Interviewer: The target is XisI from Cyanophyceae: MERLEYYRECIQKLLMEYSQGKTIDGEIDIEIIFDTQRDRYLLVNLGWNEHRRIYNCILHLEIKNGQIWIQRNQTDIKIAEKLVEIGIPKQDIILGLQPVYVREDTGFGVA

The starting nanobody, numbered sequentially along its chain, is: DVQLQASGGGSVQAGGSLRLSCVASQNNIEGLAYGWYRQVPGSQRERVALINPRSTDYAGSVEGRFTISRDNAKNSIYLQMNNLKPEDSAVYYCRAMLLSDYWGQGTQVTVSS

Here is the predicted structure of the unmutated complex.
Amino acid sequence: MERLEYYRECIQKLLMEYSQGKTIDGEIDIEIIFDTQRDRYLLVNLGWNEHRRIYNCILHLEIKNGQIWIQRNQTDIKIAEKLVEIGIPKQDIILGLQPVYVREDTGFGVA
Amino acid sequence: DVQLQASGGGSVQAGGSLRLSCVASQNNIEGLAYGWYRQVPGSQRERVALINPRSTDYAGSVEGRFTISRDNAKNSIYLQMNNLKPEDSAVYYCRAMLLSDYWGQGTQVTVSS
């Protein structure tokens, strides 16, 4: 399997597994948004809690320049560590929520 | 959920061979990563082999002696263990590595001098 094809499969399977264990509660759904053309992968909560509109990105991963970017993670899941365990090199994982100078201390890629 | 069934453990003299098997309940194991781990009493589990769709990886202590492989048609992952040594004696576990951790039951490998 080609490297970026493997990365796309890993991201999609991780996000699908997370979403499958969630039920609709109070008219709130998890929306799965996969754009394999631009390599953008999101899970979004959306719906209503009584009169409040719920719209919240839970997870945002993307592939840029051959590297997996973790742009948002509102879960308690250690996504970067999971990716390493399945054989993705640390230099190919970018903690997008961290500024560059912080990334130098993480052991992951800096971009 | 992924269900894992591990087998093939047993007793063997040093220099012998064993083949461990792990059967997964899901049909398409292509695109998943799997590992073989071992544990001796009083220690943590250590990974001895990893397989994913791109590559395999081995612990230094088993490299050249152990081979991890998969058969997608049988939903099976194997560990061929050659030239076994007494220090390879352990309980061996297969693991499916994804968001959730799925472990098989252990299979005992005992290598006598």

Designer: Every structure and binding outcome here is a prediction from a computed model of the interface, not a measurement.

Interviewer: The first step is D101Y, in CDR3. Is the predicted effect on affinity positive, negative or null?

Designer: Negative. The binder's Asp101 forms a salt bridge with target Lys82, though it also lies near the like-charged target Glu85. Tyrosine makes no steady contact. The binder's Leu99 and Ser100 lose backbone hydrogen bonds to target Lys82 and Glu17, respectively, while its Met97 gains packing on target Glu85 and Ile86. Losing the negative charge may contribute. The parent sequence stays.

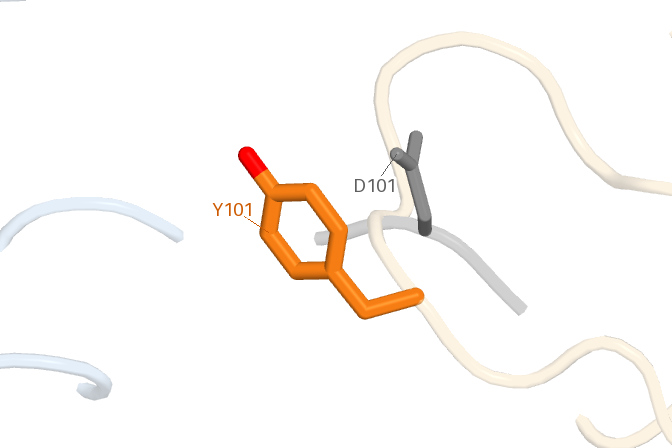
D101Y with the old binder laid onto the new pose, old side chain gray and new orange; target residues, blue in close-ups, are too distant to appear. The close-ups each come from a single predicted structure, whose polar contacts are dashed; only those that persist from model to model count as bonds in the text.

Interviewer: Gain, loss or no change from D101E?

Designer: No appreciable change is predicted, so we keep aspartate. Glutamate also gives up the salt bridge and the same backbone bonds, so those losses alone cannot explain the tyrosine result. Retaining the charge may help, as may new packing by binder Leu98 on target Lys13 and Ile86.

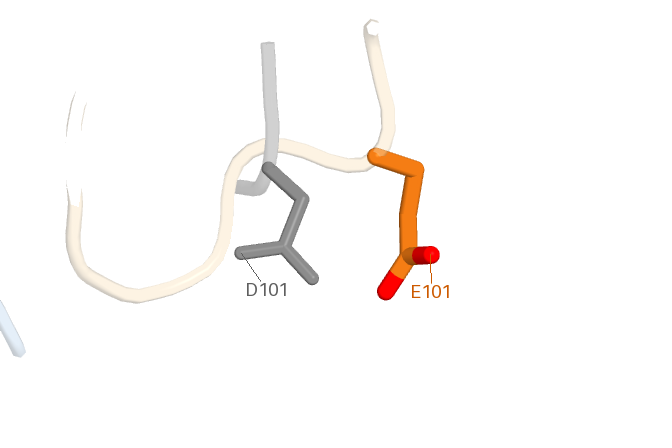
D101E with the old binder laid onto the new pose and no target residue near enough to draw.

Interviewer: Does G31N/P53W/R54Y/L99F, spanning all three CDRs, strengthen the hold on the target?

Designer: No, predicted binding gets much weaker, and the edits are dropped. In the parent sequence, Gly31 only grazes the target, Pro53 and Arg54 rest against target Met1 and Tyr6, and Leu99 sits among target Leu14, Tyr18 and Ile77. The variant has no reliable pose. The added bulk may crowd the interface, but no single edit can be blamed.

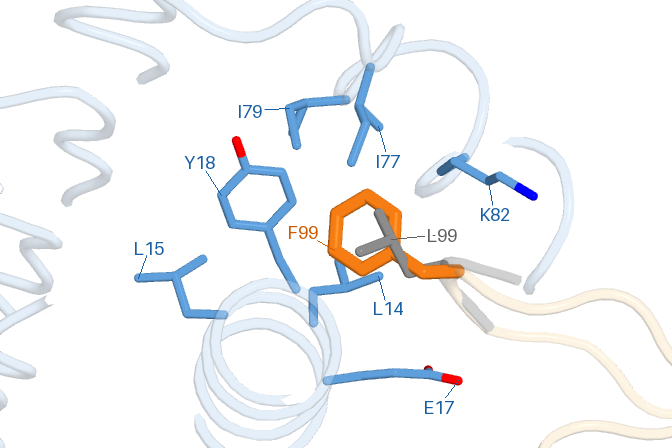
The L99F edit, with target residues including Leu14, Glu17, Tyr18, Ile77 and Lys82.

Interviewer: Next is I29N/R54L, in CDR1 and CDR2. Positive, negative or null?

Designer: Positive, by the prediction. Binder Ile29 has no steady contact, whereas Asn29 forms a backbone hydrogen bond with target Lys13. Leu54 gives up arginine's hydrogen bond to the target's Met1 backbone, but still lies against target Arg3 and Tyr6 and adds Glu2. Leucine plausibly suits this patch by covering the aromatic ring without placing a positive charge beside Arg3. Neither edit is isolated, and both enter the parent sequence.

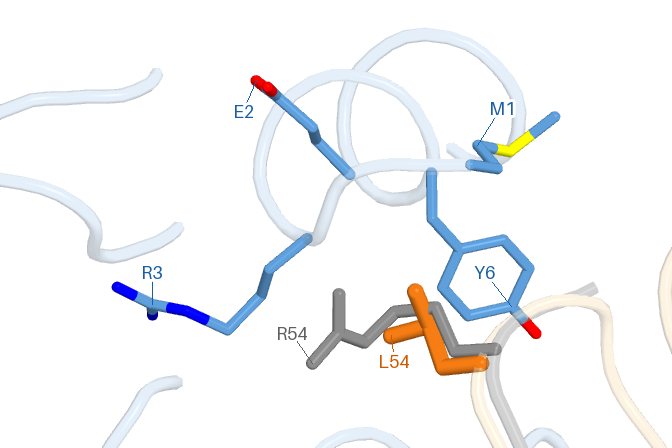
R54L beside target Met1, Glu2, Arg3 and Tyr6.

Interviewer: Gain, loss or no change from L99M, in CDR3?

Designer: Essentially no change in predicted affinity. Methionine keeps leucine's packing against target Glu17, Tyr18 and Ile77 and also reaches Leu14 and Lys82, but loses the backbone hydrogen bond to Lys82. It looks like an even exchange between hydrophobic side chains, and Leu99 stays.

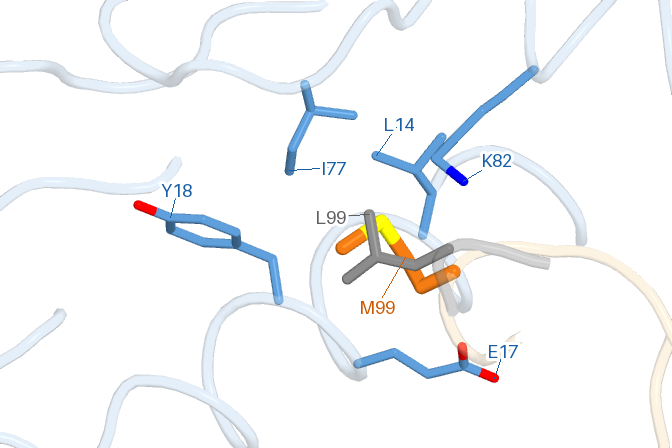
L99M among target Leu14, Glu17, Tyr18, Ile77 and Lys82.

Interviewer: Does A33W, in CDR1, tighten binding?

Designer: No, it is predicted to weaken it greatly. The binder's Ala33 sets its methyl group against target Ile86, and with tryptophan the model finds no dependable pose. I infer that the surfaces meet too closely here for a large ring. We keep alanine.

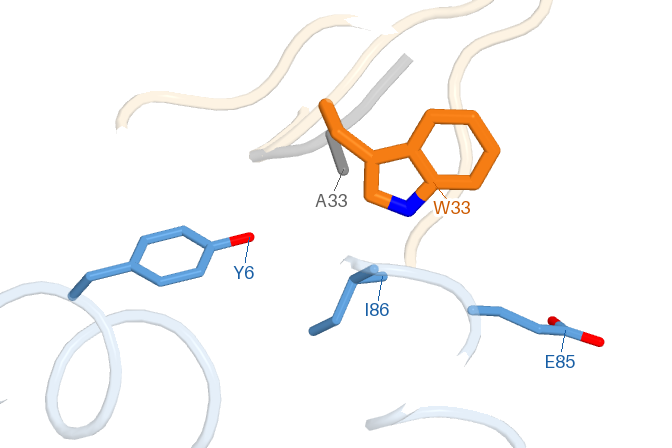
A33W with target Tyr6, Glu85 and Ile86.

Interviewer: What about L99F alone: positive, negative or null?

Designer: Null, or nearly so, in the model. Phenylalanine rests against target Leu14, Glu17, Tyr18 and Ile77, keeping the backbone hydrogen bond to Lys82 but losing the one to Glu17. This patch seems to accept hydrophobic side chains of different shapes, so L99F alone is unlikely to explain the earlier four-edit result. The parent sequence keeps leucine.

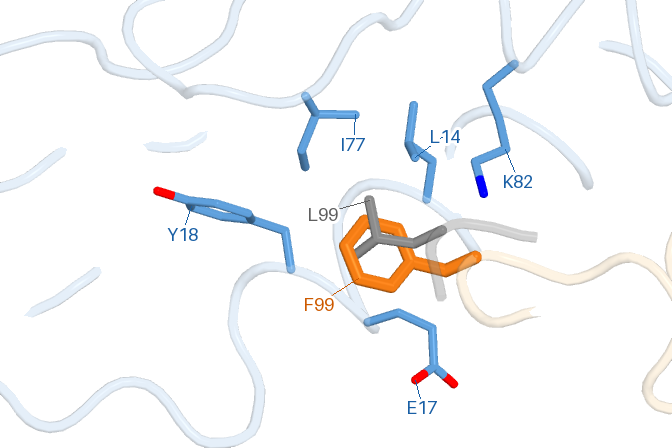
L99F with target Leu14, Glu17, Tyr18, Ile77 and Lys82.

Interviewer: Gain, loss or no change from E30N, in CDR1?

Designer: No real change is expected. In this parent sequence Glu30 only brushes target Lys13, and asparagine does the same. The charge apparently contributes little from this position, and the edit is not kept.

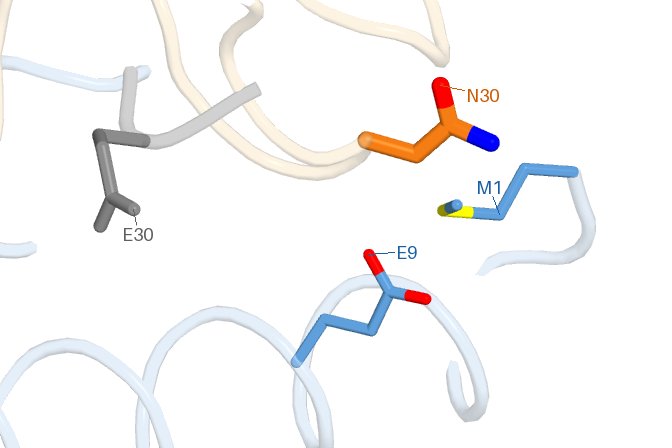
E30N with the old binder laid onto the new pose, alongside target Met1 and Glu9.

Interviewer: Does Y102N, in CDR3, strengthen the hold?

Designer: No, predicted binding stays roughly where it is. Binder Tyr102 has only a glancing contact with target Glu17, and asparagine has no steady one. Elsewhere, binder Met97 picks up target Glu85 and Ile86, while binder Leu54 leaves target Glu2. The ring seems peripheral, and the parent sequence is unchanged.

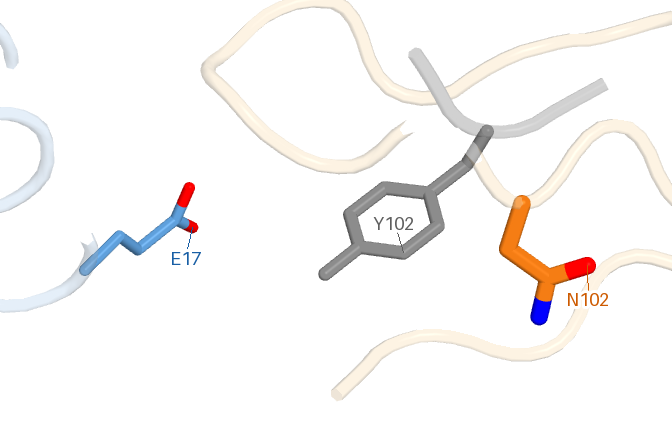
Y102N near target Glu17.

Interviewer: Is the effect of L98A, also in CDR3, positive, negative or null?

Designer: The predicted effect is positive. Binder Leu98 lies against target Lys13 and Glu17. Alanine gives up that packing and forms a backbone hydrogen bond with target Lys82, while binder Leu54 loses touch with target Glu2. Leucine may gain little between charged residues, and a smaller side chain may let the loop's backbone settle closer to Lys82. L98A joins the parent sequence.

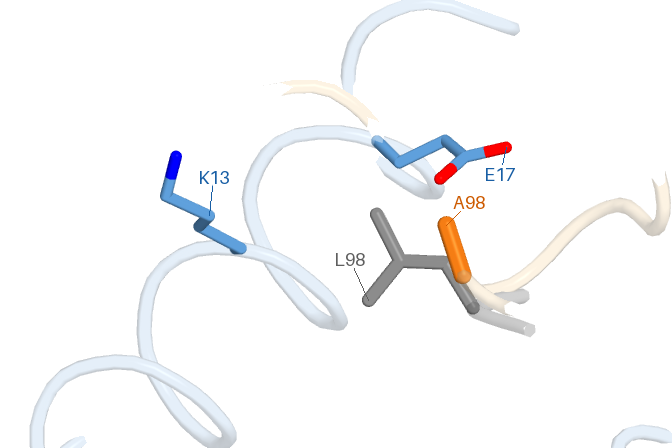
L98A with target Lys13 and Glu17.

Interviewer: Gain, loss or no change from L32Y, in CDR1?

Designer: A large predicted loss. Binder Leu32 nestles among target Glu9, Cys10, Lys13, Leu14 and Ile86, with a backbone hydrogen bond to Tyr6. Tyrosine keeps all but Glu9 and adds a hydrogen bond to the Leu14 backbone, yet binder Ser100 loses its hydrogen bonds to target Glu17. The site probably fits leucine closely, so a longer, polar-tipped ring disturbs the neighboring CDR3. Leu32 stays.

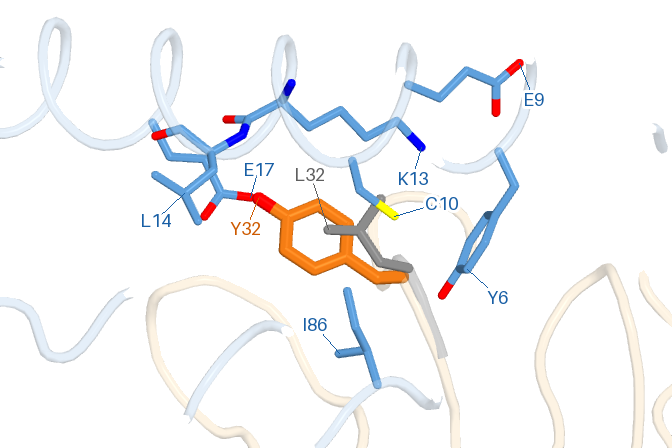
L32Y among target Tyr6, Glu9, Cys10, Lys13, Leu14, Glu17 and Ile86.

Interviewer: Does N29F/A33I/N52F/R95Y strengthen binding?

Designer: No, the prediction is far weaker, with no trustworthy pose, so none is kept. Binder Asn29 has no steady contact in this parent's model, but the others all engage the end of one target helix. Binder Ala33 touches Ile86, Asn52 in CDR2 hydrogen-bonds to the Ile86 backbone, and Arg95 in CDR3 forms a salt bridge with Glu85. The edits remove those polar side chains and again enlarge position 33; any of that could be responsible.

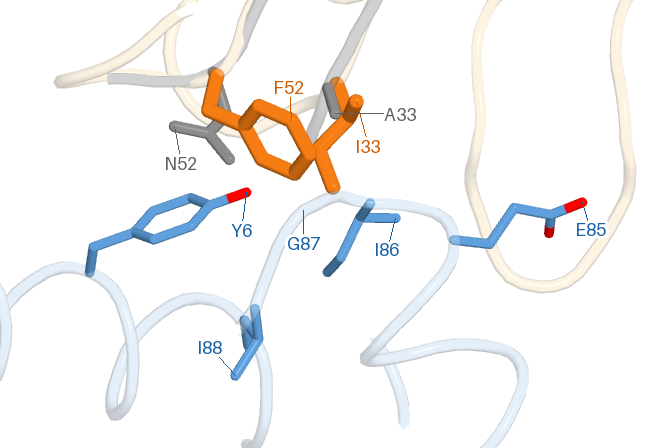
N52F and A33I laid onto the earlier design's pose, with target Tyr6, Glu85, Ile86, Gly87 and Ile88.

Interviewer: And L32F/L50M/P53E/S100D: positive, negative or null?

Designer: Strongly negative in the model, which cannot place this variant with confidence. Binder Leu50, in CDR2, only skims target Glu85, Ile86 and Gly87. But the edits also put a ring into Leu32's site, replace Pro53 against target Met1 and Tyr6, and put an acid where Ser100 hydrogen-bonds to target Glu17. Crowding and charge repulsion are both plausible, and I cannot separate them. The parent sequence stands.

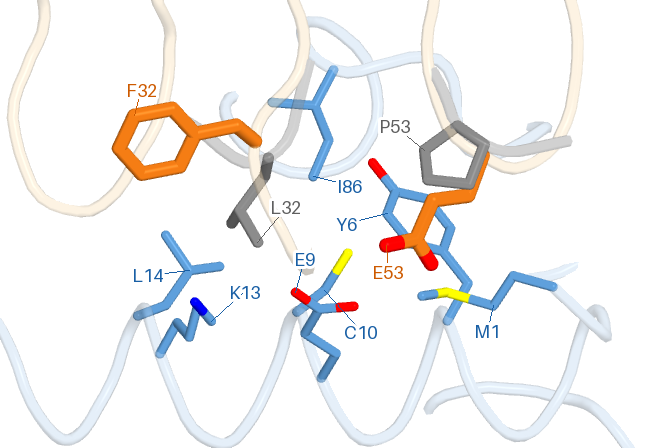
L32F and P53E laid onto the earlier design's pose, with target residues including Met1, Tyr6, Cys10, Leu14 and Ile86.

Interviewer: Gain, loss or no change from L32Q/D101S?

Designer: A predicted loss, so both are dropped. Binder Gln32 hydrogen-bonds to target Lys13 but gives up leucine's packing and its backbone bond to target Tyr6. Ser101 has no salt bridge with target Lys82, and binder Ala98 loses its bond to that lysine too, although Leu99 now leans on it. Losing hydrophobic contact at 32, charge at 101, or both could account for it.

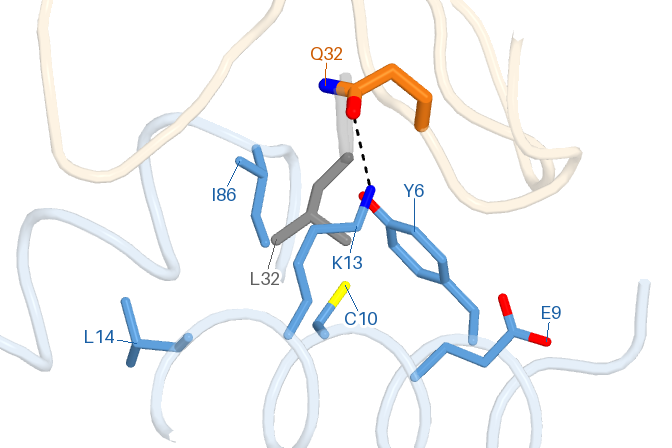
L32Q with target Tyr6, Glu9, Cys10, Lys13, Leu14 and Ile86.

Interviewer: Does N29I/L32F/R95L/A98E improve the hold?

Designer: No, binding is expected to be much weaker, and no convincing pose emerges. Besides restoring the binder's original Ile29, the edits replace Leu32 with a ring, remove Arg95's salt bridge with target Glu85, and put a long acid at 98, where trimming helps. The result echoes the other variants altered at 32 or 95 without singling out a cause. Nothing carries forward.

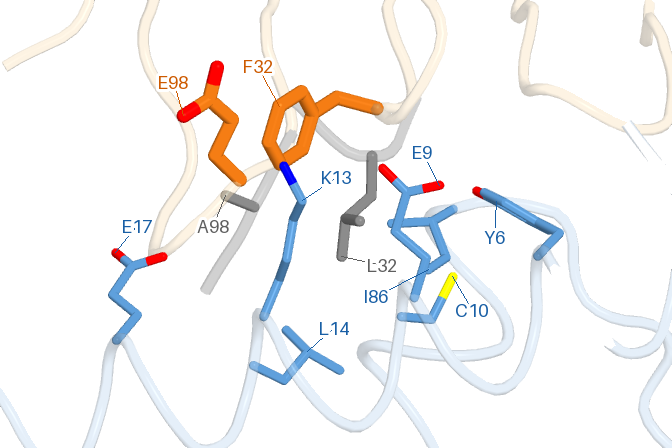
L32F and A98E laid onto the earlier design's pose, with target residues including Cys10, Lys13, Leu14, Glu17 and Ile86.

Interviewer: Is L32G/P53Q positive, negative or null?

Designer: Strongly negative, as modeled. Binder Gly32 keeps the backbone bond to target Tyr6 but loses all of leucine's packing. Gln53 keeps proline's contacts with target Met1 and Tyr6 and adds a hydrogen bond to Glu9. In CDR3, Ala98 loses its bond to target Lys82, and Ser100 its side-chain bond to target Glu17. I suspect the emptied site at 32, though the pairing leaves that unproven. We keep the parent sequence.

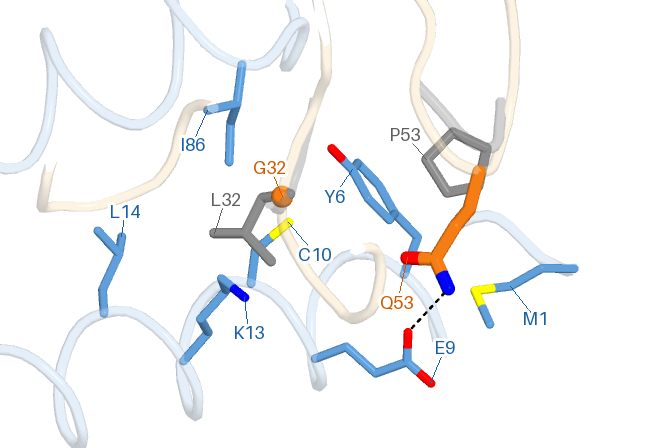
L32G and P53Q with target Met1, Tyr6, Glu9, Cys10, Lys13, Leu14 and Ile86.

Interviewer: Gain, loss or no change from G31F/P53G/S55G/S100T?

Designer: A predicted gain, and all four are kept. Binder Gly53 trades proline's packing for a backbone-to-backbone hydrogen bond with target Met1. Glycine has the amide hydrogen that proline lacks, and its flexibility may help CDR2 adjust. Thr100 preserves serine's hydrogen bonds to target Glu17. Binder positions 31 and 55 have no steady contact before or after. The new bond is a plausible explanation, but no edit is isolated.

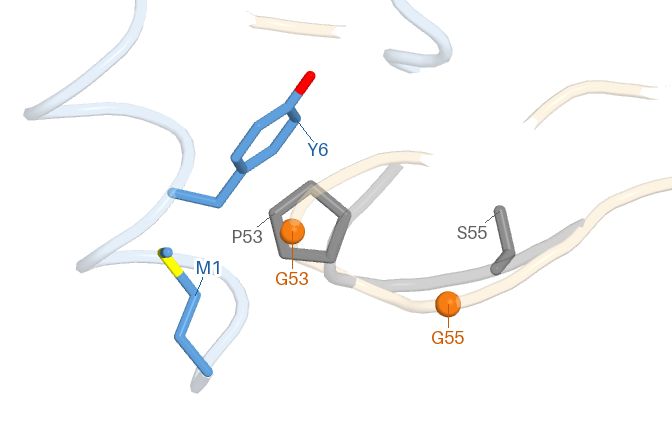
P53G and S55G with target Met1 and Tyr6.

Interviewer: Which design is best overall?

Designer: That one, combining I29N/R54L, L98A and G31F/P53G/S55G/S100T. Its modeled interface is confident, and it is predicted to bind far better than the start.

Its sequence is: DVQLQASGGGSVQAGGSLRLSCVASQNNNEFLAYGWYRQVPGSQRERVALINGLGTDYAGSVEGRFTISRDNAKNSIYLQMNNLKPEDSAVYYCRAMALTDYWGQGTQVTVSS

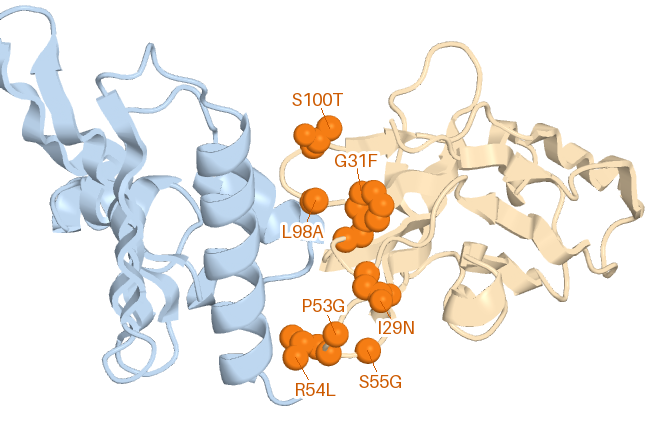
The whole final complex, target pale blue and binder pale orange, with side chains that differ from the start as orange spheres.

Interviewer: What does this target want from a binder?

Designer: The predictions favor leucine at binder position 32, against target Cys10, Leu14 and Ile86, with a small alanine at 33. Position 99 suits a hydrophobic side chain against target Tyr18 and Ile77, with leucine, methionine and phenylalanine about equal. Alanine is preferred to leucine at 98.

Around those, the best model has binder Arg95 paired with target Glu85, and binder Asp101 with target Lys82, though glutamate does about as well at 101. A small hydroxyl side chain at 100 meets target Glu17. Binder Asn52 and framework Arg47 hydrogen-bond to the target's backbone at Ile86 and Glu85, respectively. Near the target's N-terminus, the favored combination includes binder Gly53 and Leu54, each introduced alongside other edits.

The predictions argue against tryptophan at 33, tyrosine at 101 and replacing Leu32, since every variant that does so fares worse, whether the newcomer is aromatic, polar or tiny. They favor a close fit over extra bulk.